Tuning a minibinder against a Hymenobacter ketosteroid isomerase-related protein

The target is a ketosteroid isomerase-related protein from Hymenobacter, or possibly one domain of it.

Target sequence: MNITATPTDTARQALRLLAAIHTGGPIEPYLAMLTDDFVFYMPVGPFKGRNEGRERAAECYRQIAASGPHILYEEPFRITANGDTVVLEFEDGGTLFGGTPYHNRIAASFDVRDGKIAAYREYFGEIDVDLMVGMAGIAAQ

Starting minibinder: SEEEDYEEFMRLLEELIDMLKNGSDDREKMKRILRKMQEIAKKNPDGEHGDEYKYSTSMLQQAIEMM

Here is the predicted structure of the unmutated complex.
């Protein structure tokens, strides 16, 4: 009763569930946090740009899970909230195709509504050929 | 078979990644390799590796476009 999730609490939970997908966890817990009118924006890949709906998100994260489950999210180094919008900035890292080290800086922006995620916008700090080549690798080679 | 298609996809992927990492300027060859990979992806959209094909070919397409 006296514990009510803040927008920040909701966004942090959503990010934990996203991080779990990148280490082989299921996608369904994240999908369950999404509103019916969920929209999301990806910076690269087959879902680059604006996407609508939980089914579209399922397609997106299923493909991500199949292609690179060994990326580790670090704890956010900055969290900014204004009303129902929360931005979490963090770095991630791992090993890409052929053992090449990967590191990125990411801003994950969440719009929260009624304890769920109504919108998600993902931004990368660096987008270059080396990043795209690394992300194309298939971890299960 | 799907297993043979996956092995061919992986050979093409390795070749294309090597060209990109070494800074090749032979864009037409890279596009030909990617096209072969995309054909495998189209042939096997719902198979065991369908999601891998879609993800990898999209990333490689975007990499080539950045060159």

Every structure and outcome here is computed, and none comes from a measurement.

The first mutant is Y55W. Binder Y55, on helix 3, rests against target P46, Q63, I64 and S67. How does the mutant compare in affinity with the starting design, our initial incumbent?

Result: It is predicted to outperform the start, and Y55W is carried forward. The tryptophan keeps those neighbors, reaches target G68 and forms a hydrogen bond to the backbone of target M135, while binder S56 loses its packing against target A136. The larger ring and its NH donor probably help by linking separate stretches of the target.

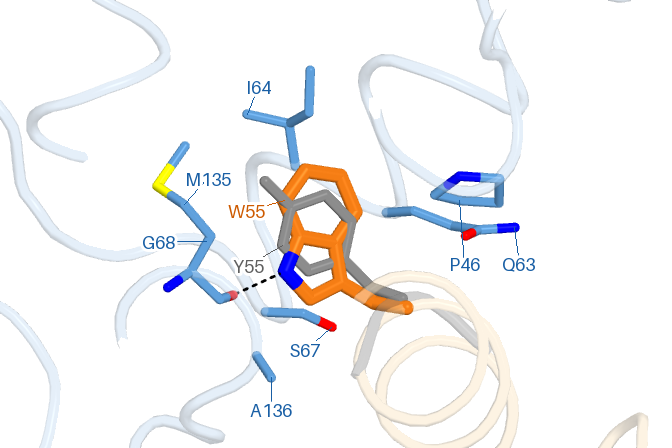
Y55W, with the old side chain in gray, the new one in orange, and target residues including P46, Q63, G68 and M135 in blue. Here and below, any dashes link polar atoms that lie close in one sampled model; the text goes by what most predictions agree on, which may be fewer bonds.

D51E+L60N changes two helix 3 residues: D51, which touches target Q63, and L60, which lies against target A136. Which binds more strongly, the mutant or the incumbent?

Result: The incumbent, by a wide predicted margin. Binder E51 makes a salt bridge with target R62 and contacts target Q63 and A66, but binder N60 only grazes A136. Losing the nonpolar fit between leucine and alanine may outweigh the salt bridge, although the two mutations are not tested apart.

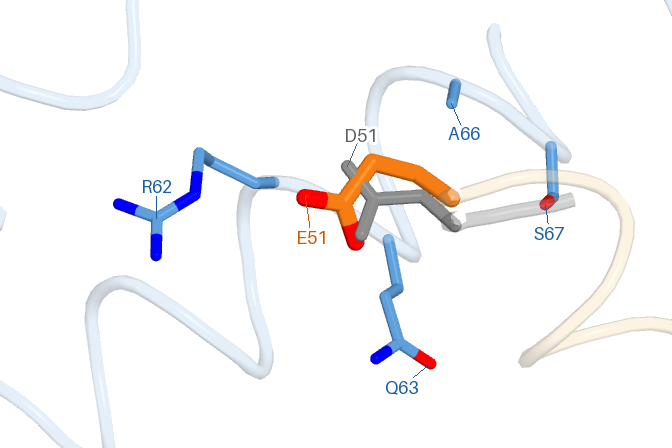
D51E beside target R62, Q63, A66 and S67.

L60Y on its own places an aromatic ring where the binder's leucine meets target A136. Does it compromise recognition of the target?

Result: Yes, predicted recognition suffers severely. The tyrosine touches target A136 and V133 and hydrogen-bonds to the V133 backbone. Elsewhere, binder W55 gains contact with A136, and binder I17 loses target F97. These contacts do not explain so large a drop, though the ring may be too bulky to let the helix sit well.

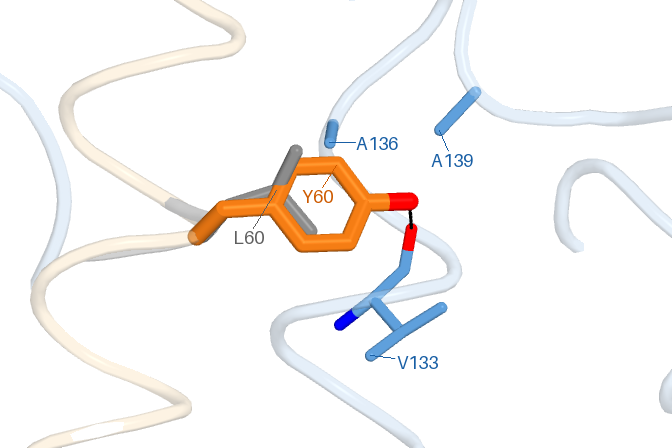
L60Y with target V133, A136 and A139.

In S56R+M66G, both sites are on helix 3. Binder S56 hydrogen-bonds to the backbone of target A136 and touches target I138, while binder M66 leans on the target loop at I127 and D128. For binding, is this an upgrade or a downgrade?

Result: A predicted downgrade. Binder R56 bonds to the backbones of target S67, A136 and I138, but binder G66 has no lasting contact, and binder F9, L13 and E52 all lose I138. Glycine removes a nonpolar side chain and tends to loosen helices, while the long arginine may displace the target's tail. Either could be responsible.

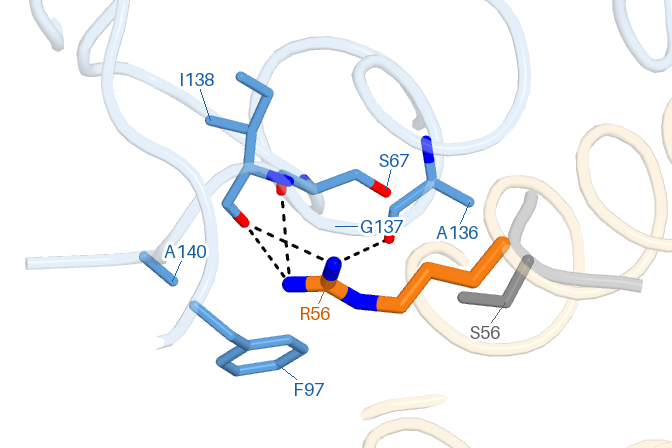
S56R among target S67, A136, G137 and I138.

I17M alters helix 1, where binder I17 sits against target F97 and V133. How does this mutant's affinity compare with the incumbent's?

Result: The two match closely in the prediction, so the incumbent stays. Methionine keeps target V133 and trades F97 for target G137. One hydrophobic side chain seems able to stand in for the other here.

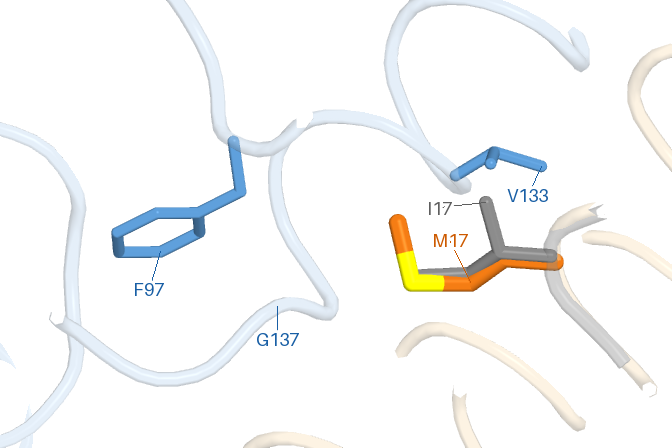
I17M near target F97, V133 and G137.

L20R+L60E gives charges to two leucine sites: binder L20 on helix 1, which contacts target V133, and binder L60, which contacts target A136. Rank the mutant against the incumbent: which binds more strongly?

Result: The incumbent is expected to bind far more strongly. Binder R20 touches target V129 and V133 and forms a salt bridge with target D130. Binder E60 still meets A136, as binder L13 now does, and binder K21 exchanges V133 for a hydrogen bond to the backbone of target G98. A likely cost is burying glutamate's charge against a nonpolar surface, in keeping with the earlier losses on replacing L60, though R20 may share the blame.

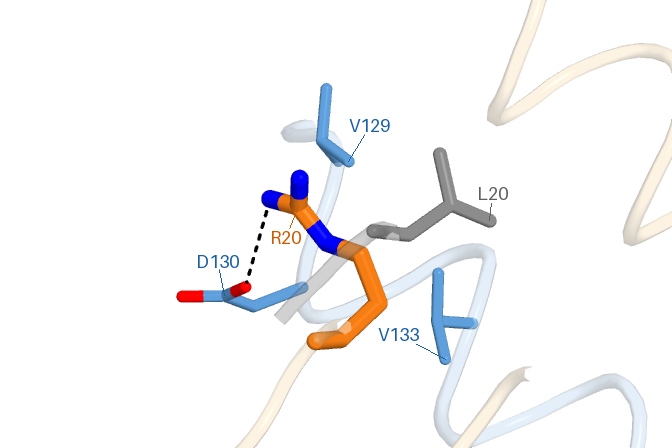
L20R facing target V129, D130 and V133.

W55F shrinks the binder ring that contacts target P46, Q63, I64, S67 and G68 and bonds to the backbone of target M135. Does this compromise recognition?

Result: Yes, modelled recognition weakens. Phenylalanine touches target P46, S67, G68 and M135 but gives up Q63 and I64, and binder F9 and L13 lose target I138. The smaller ring covers less of this surface and cannot donate the hydrogen bond, which plausibly accounts for the decline.

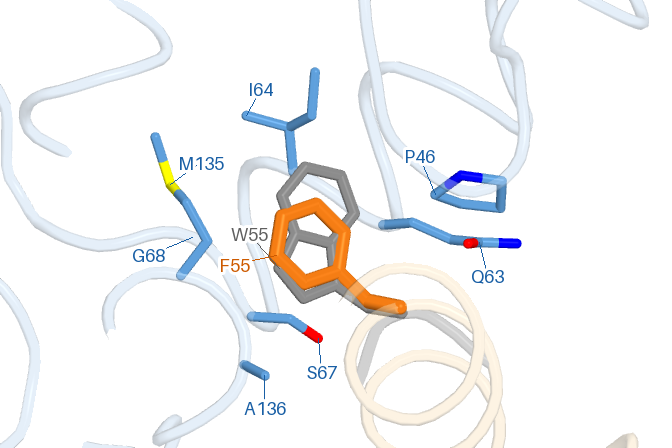
W55F amid target P46, Q63, I64, S67, G68 and M135.

M66Y+M67F makes the binder's last two residues aromatic. Binder M66 lies on target I127 and D128, and binder M67, just past helix 3, only brushes target V129. Is this an upgrade or a downgrade?

Result: A large predicted downgrade. Binder F67 settles against target D128, V129 and M132, but binder Y66 scarcely reaches I127. Farther off, binder E14 gains target F97, while binder L13 loses target I138, binder W55 loses target G68, and binder S58 loses its hydrogen bond to target G45. Accommodating two rings at the tip may shift the rest of the binder.

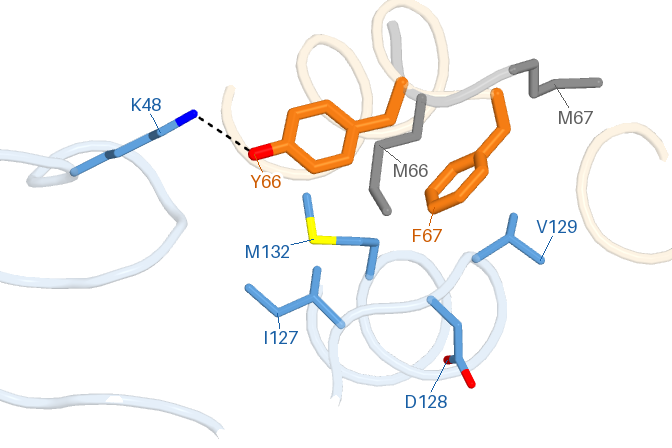
M66Y+M67F with target I127, D128, V129 and M132.

M59G+Q62H+A63L reworks the middle and later turns of helix 3. Binder M59 nestles among target V44, G45, M132, M135 and A136. Binder Q62 touches target G45 and M132 and bonds to the G45 backbone, and binder A63 just skims target V129, M132 and V133. How does the mutant's affinity compare with the incumbent's?

Result: It is predicted to fall far short. No reliable bound arrangement emerges, so there are no new contacts to interpret. Removing the well-surrounded methionine is a plausible cause, as is crowding at binder position 63, but the three effects cannot be separated.

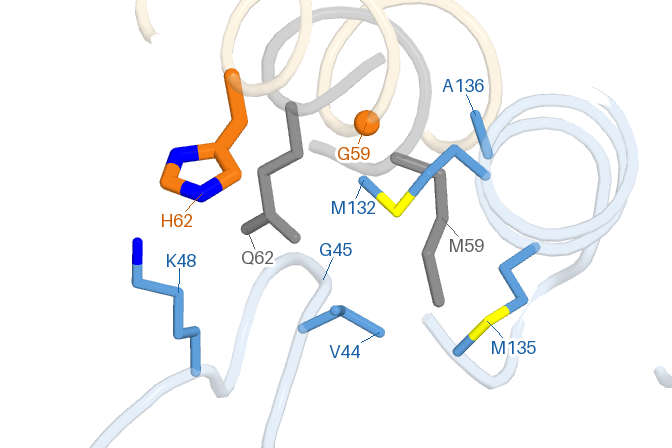
M59G+Q62H with target V44, G45, M132, M135 and A136.

E52D+L60P shortens binder E52, which touches target I138 and makes a backbone hydrogen bond with target S67. It also puts proline in place of the leucine beside target A136. Which binds more strongly, mutant or incumbent?

Result: The incumbent is predicted to be much stronger, and the mutant cannot be placed on the target with any certainty. Proline lacks the backbone NH that a helix relies on, so disruption of helix 3 is the likeliest explanation. The effect of E52D alone remains unknown.

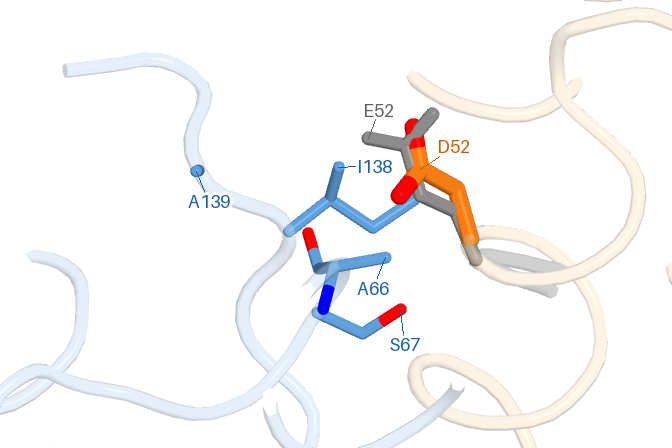
E52D, laid onto the earlier design's pose, near target A66, S67, I138 and A139.

K21A trims a helix 1 lysine that rests on target V133. Does it compromise recognition?

Result: No, predicted recognition is essentially unaffected, and the incumbent remains. Alanine makes no consistent contact with the target, which suggests that the lysine's contact with V133 contributes little.

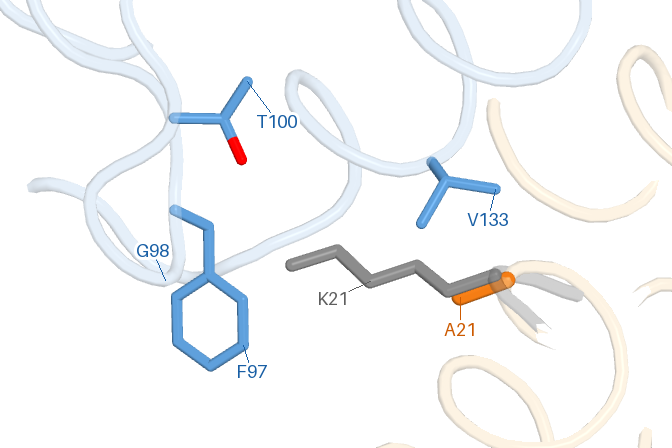
K21A near target F97, G98, T100 and V133.

L13K+E52K+A63I spans helices 1 and 3. Binder L13 and E52 both touch target I138, E52 also has its backbone hydrogen bond with target S67, and binder A63 lies at the fringe of target V129, M132 and V133. Is the mutant an upgrade or a downgrade?

Result: A steep predicted downgrade, with no dependable picture of the complex. A charge at binder position 13 could disturb hydrophobic packing, and isoleucine may be too large for position 63. No single mutation can be held responsible.

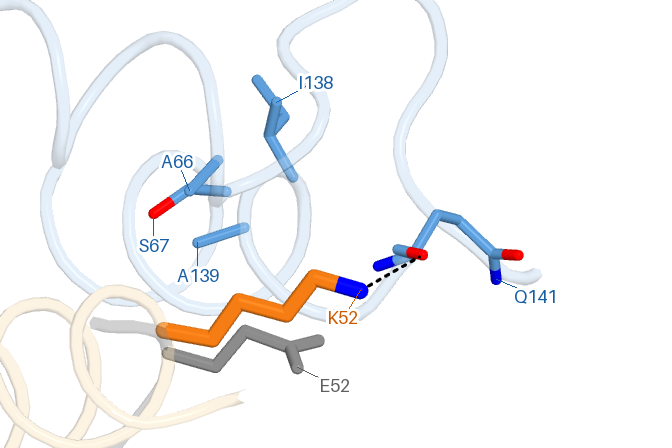
E52K with target A66, S67, I138, A139 and Q141.

D51E+M59W+Q62V lies wholly on helix 3. Binder D51 touches target Q63, and binder M59 sits among target V44, G45, M132, M135 and A136. Binder Q62 contacts M132 and G45, bonding to the latter's backbone. How does this mutant compare with the incumbent in affinity?

Result: It falls short in the prediction. Binder E51 hydrogen-bonds to target Q63, binder W59 keeps the methionine's neighbors and adds target P46, and binder W55 gains packing against M135. However, binder V62 retains only M132, and neither it nor binder S58 bonds to target G45. Leaving that loop backbone without these partners may cost more than the added packing returns.

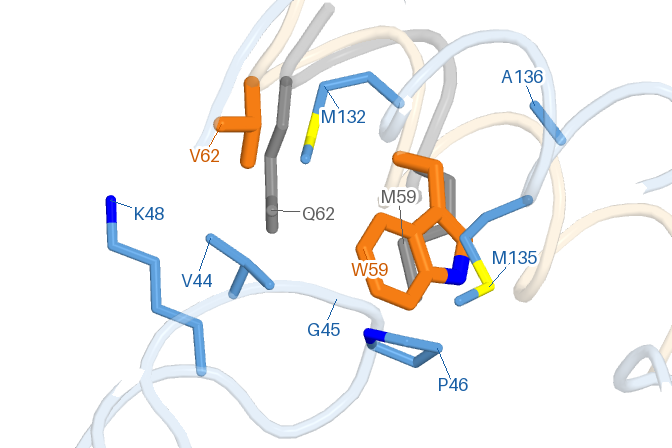
M59W+Q62V among target V44, G45, P46, M132, M135 and A136.

M10I introduces a branched side chain on helix 1, where binder M10 touches target I138. Which binds more strongly, the mutant or the incumbent?

Result: Neither; they look equivalent as modelled, and M10 is retained. Isoleucine meets the same target residue, so either nonpolar side chain appears adequate.

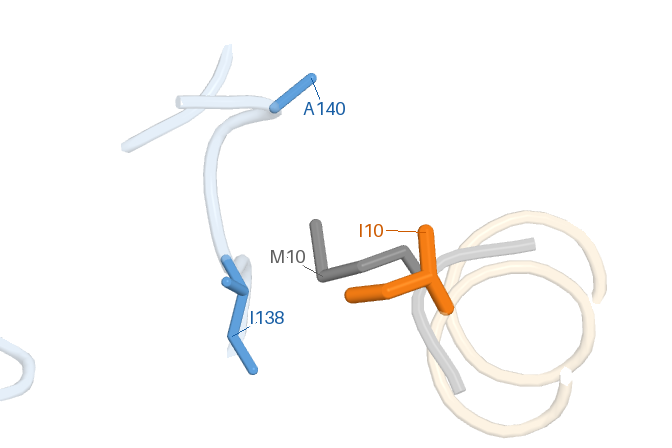
M10I beside target I138 and A140.

D51S+M66L changes both ends of helix 3, where binder D51 touches target Q63 and binder M66 touches target I127 and D128. Does the pair compromise recognition?

Result: No, predicted recognition improves, and both mutations join Y55W in the new incumbent. Binder S51 hydrogen-bonds to target S67, and binder L66 keeps I127 and D128 while adding target V129. Contact with target V44 passes from binder M59 to binder Q62, and binder I17 loses target F97. A short hydroxyl may suit the polar end of the site and a compact leucine the more hydrophobic end, but their shares of the gain are unknown.

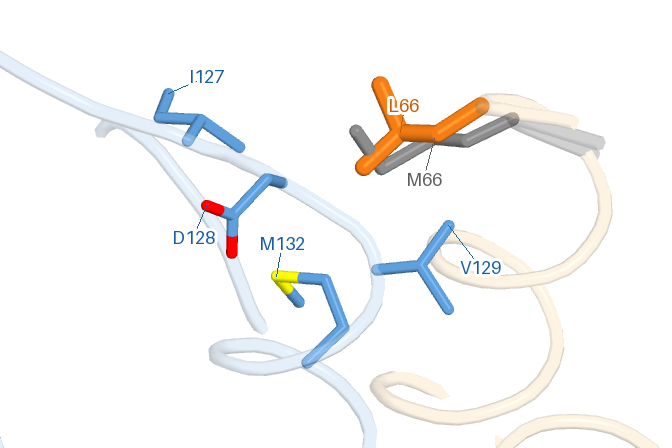
M66L against target I127, D128, V129 and M132.

K21R+E52K+W55M comes next. Binder K21 touches target V133, and binder E52 touches target I138. Binder W55 spreads across target P46, Q63, I64, S67 and G68 and bonds to the backbone of target M135. Is this an upgrade or a downgrade?

Result: A predicted upgrade, and all three mutations are carried forward. Binder R21 keeps V133 and bonds to the backbone of target F97, which binder I17 touches again. Binder K52 runs along target A139, A140 and Q141 and bonds to the Q141 backbone. Binder M55 keeps only target P46, Q63 and S67.

The target's tail appears to rearrange: binder F9, M10 and L13 release target I138, while M10 meets target A140 and binder Y6 bonds to its backbone. These new contacts may compensate for the missing tryptophan. Since the mutations arrive together, this does not show that methionine is itself better at position 55.

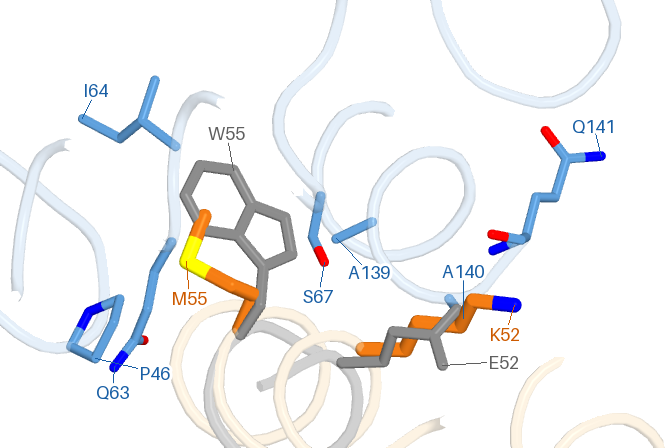
W55M+E52K with target P46, Q63, S67, A139, A140 and Q141.

S58K lengthens a helix 3 serine that touches target P46 and hydrogen-bonds to the backbone of target G45. How does its affinity compare with that of the new incumbent?

Result: It is predicted to fall short. Lysine lies against G45 and P46 but makes no hydrogen bond there. Binder S51 also trades its bond to target S67 for contact with target Q63, and binder K52 loses target A139. Serine's hydroxyl probably has just the reach for this nearby backbone, whereas lysine overshoots.

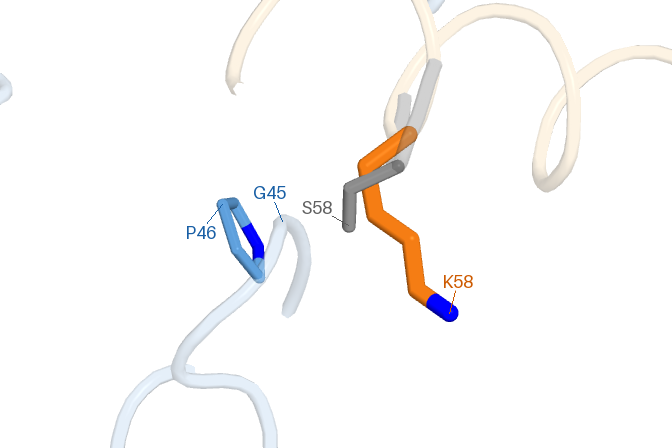
S58K next to target G45 and P46.

Y6V+K52S alters two partners of the target's tail. Binder Y6, on helix 1, bonds to the backbone of target A140, and binder K52 lines target A139 through Q141 and bonds to the Q141 backbone. Which binds more strongly, mutant or incumbent?

Result: The incumbent has the stronger computed binding. Binder V6 keeps no stable contact, and binder S52 bonds to the backbones of target S67 and A139 and touches A140, but misses Q141. Binder M10 loses A140, and binder I17 and R21 lose their links to target F97, although binder S51, S58 and M59 gain some packing. The longer side chains may hold the tail better, but neither mutation is tested alone.

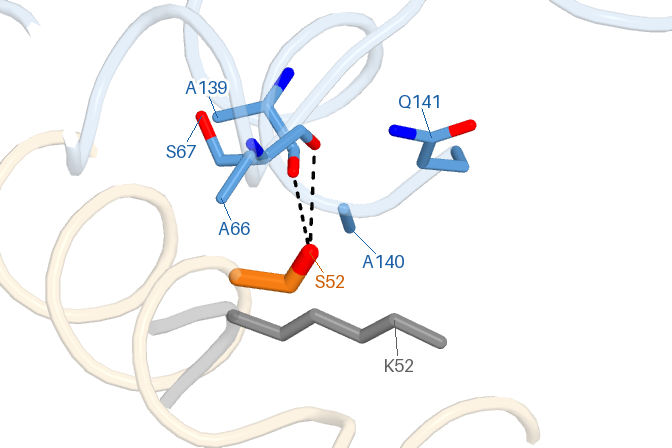
K52S among target S67, A139, A140 and Q141.

L60V+A63V puts valine at two helix 3 sites. Binder L60 rests on target A136, and binder A63 lightly brushes target V129, M132 and V133. Does this compromise recognition?

Result: Yes, predicted recognition drops sharply. Binder V63 now contacts target M132, but binder V60 hardly reaches A136. Despite some added packing elsewhere, binder Q62 loses M132, binder L66 loses target I127, and binder S51 loses its bond to target S67. Valine may be too short at position 60 and too wide at 63, and its branching close to the backbone is unfavorable in helices.

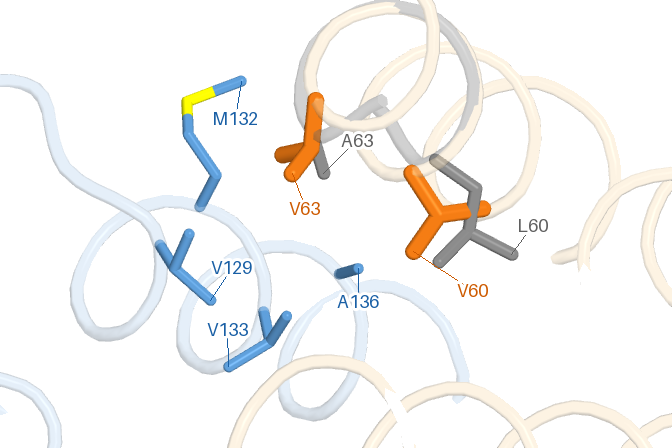
L60V+A63V facing target V129, M132, V133 and A136.

The best design overall is the start plus K21R+D51S+E52K+Y55M+M66L, with position 55 having passed through tryptophan. It is predicted to bind far better than the start, and its interface is modelled with confidence.

Final sequence: SEEEDYEEFMRLLEELIDMLRNGSDDREKMKRILRKMQEIAKKNPDGEHGSKYKMSTSMLQQAIELM

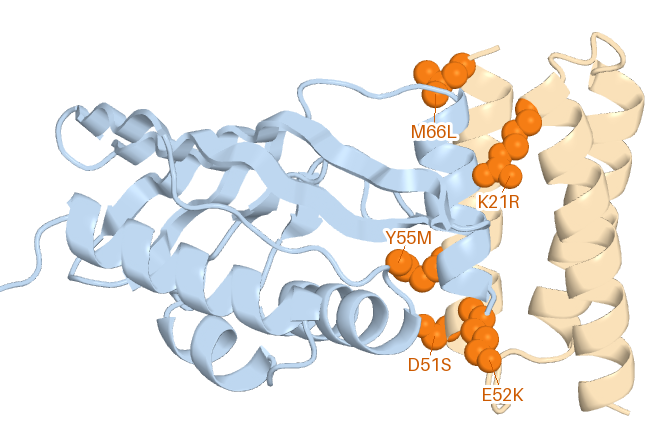
The whole final complex, with the target in pale blue, the binder in pale orange and the side chains that differ from the start as orange spheres.

For this target, the predictions favor a closely fitting helix 3. Its nonpolar face uses binder M59 against target G45, M132, M135 and A136, binder L60 against A136, and binder L66 against target I127 through V129. Leucine at 60 has the most consistent support, since every mutant replacing it fares far worse, although only L60Y isolates the position. Alanine looks safest at binder position 63, where larger residues appear only in losing combinations.

The predictions also favor polar side chains that reach specific partners: binder S58 and Q62 for the backbone of target G45, and binder S51 for target S67. At binder position 55, tryptophan beats tyrosine and phenylalanine, while methionine serves in the company of binder R21 and K52, whose long side chains reach target F97 and the tail, respectively. Helix 1 is more forgiving, accepting the hydrophobic swaps at positions 10 and 17 and alanine for lysine at 21.

The changes to avoid, judging mostly from combined mutations, are glycine or proline in helix 3, charges in place of interface leucines, paired aromatic rings at the binder's tip, and substitutions that give up the hydrogen bonds to target G45.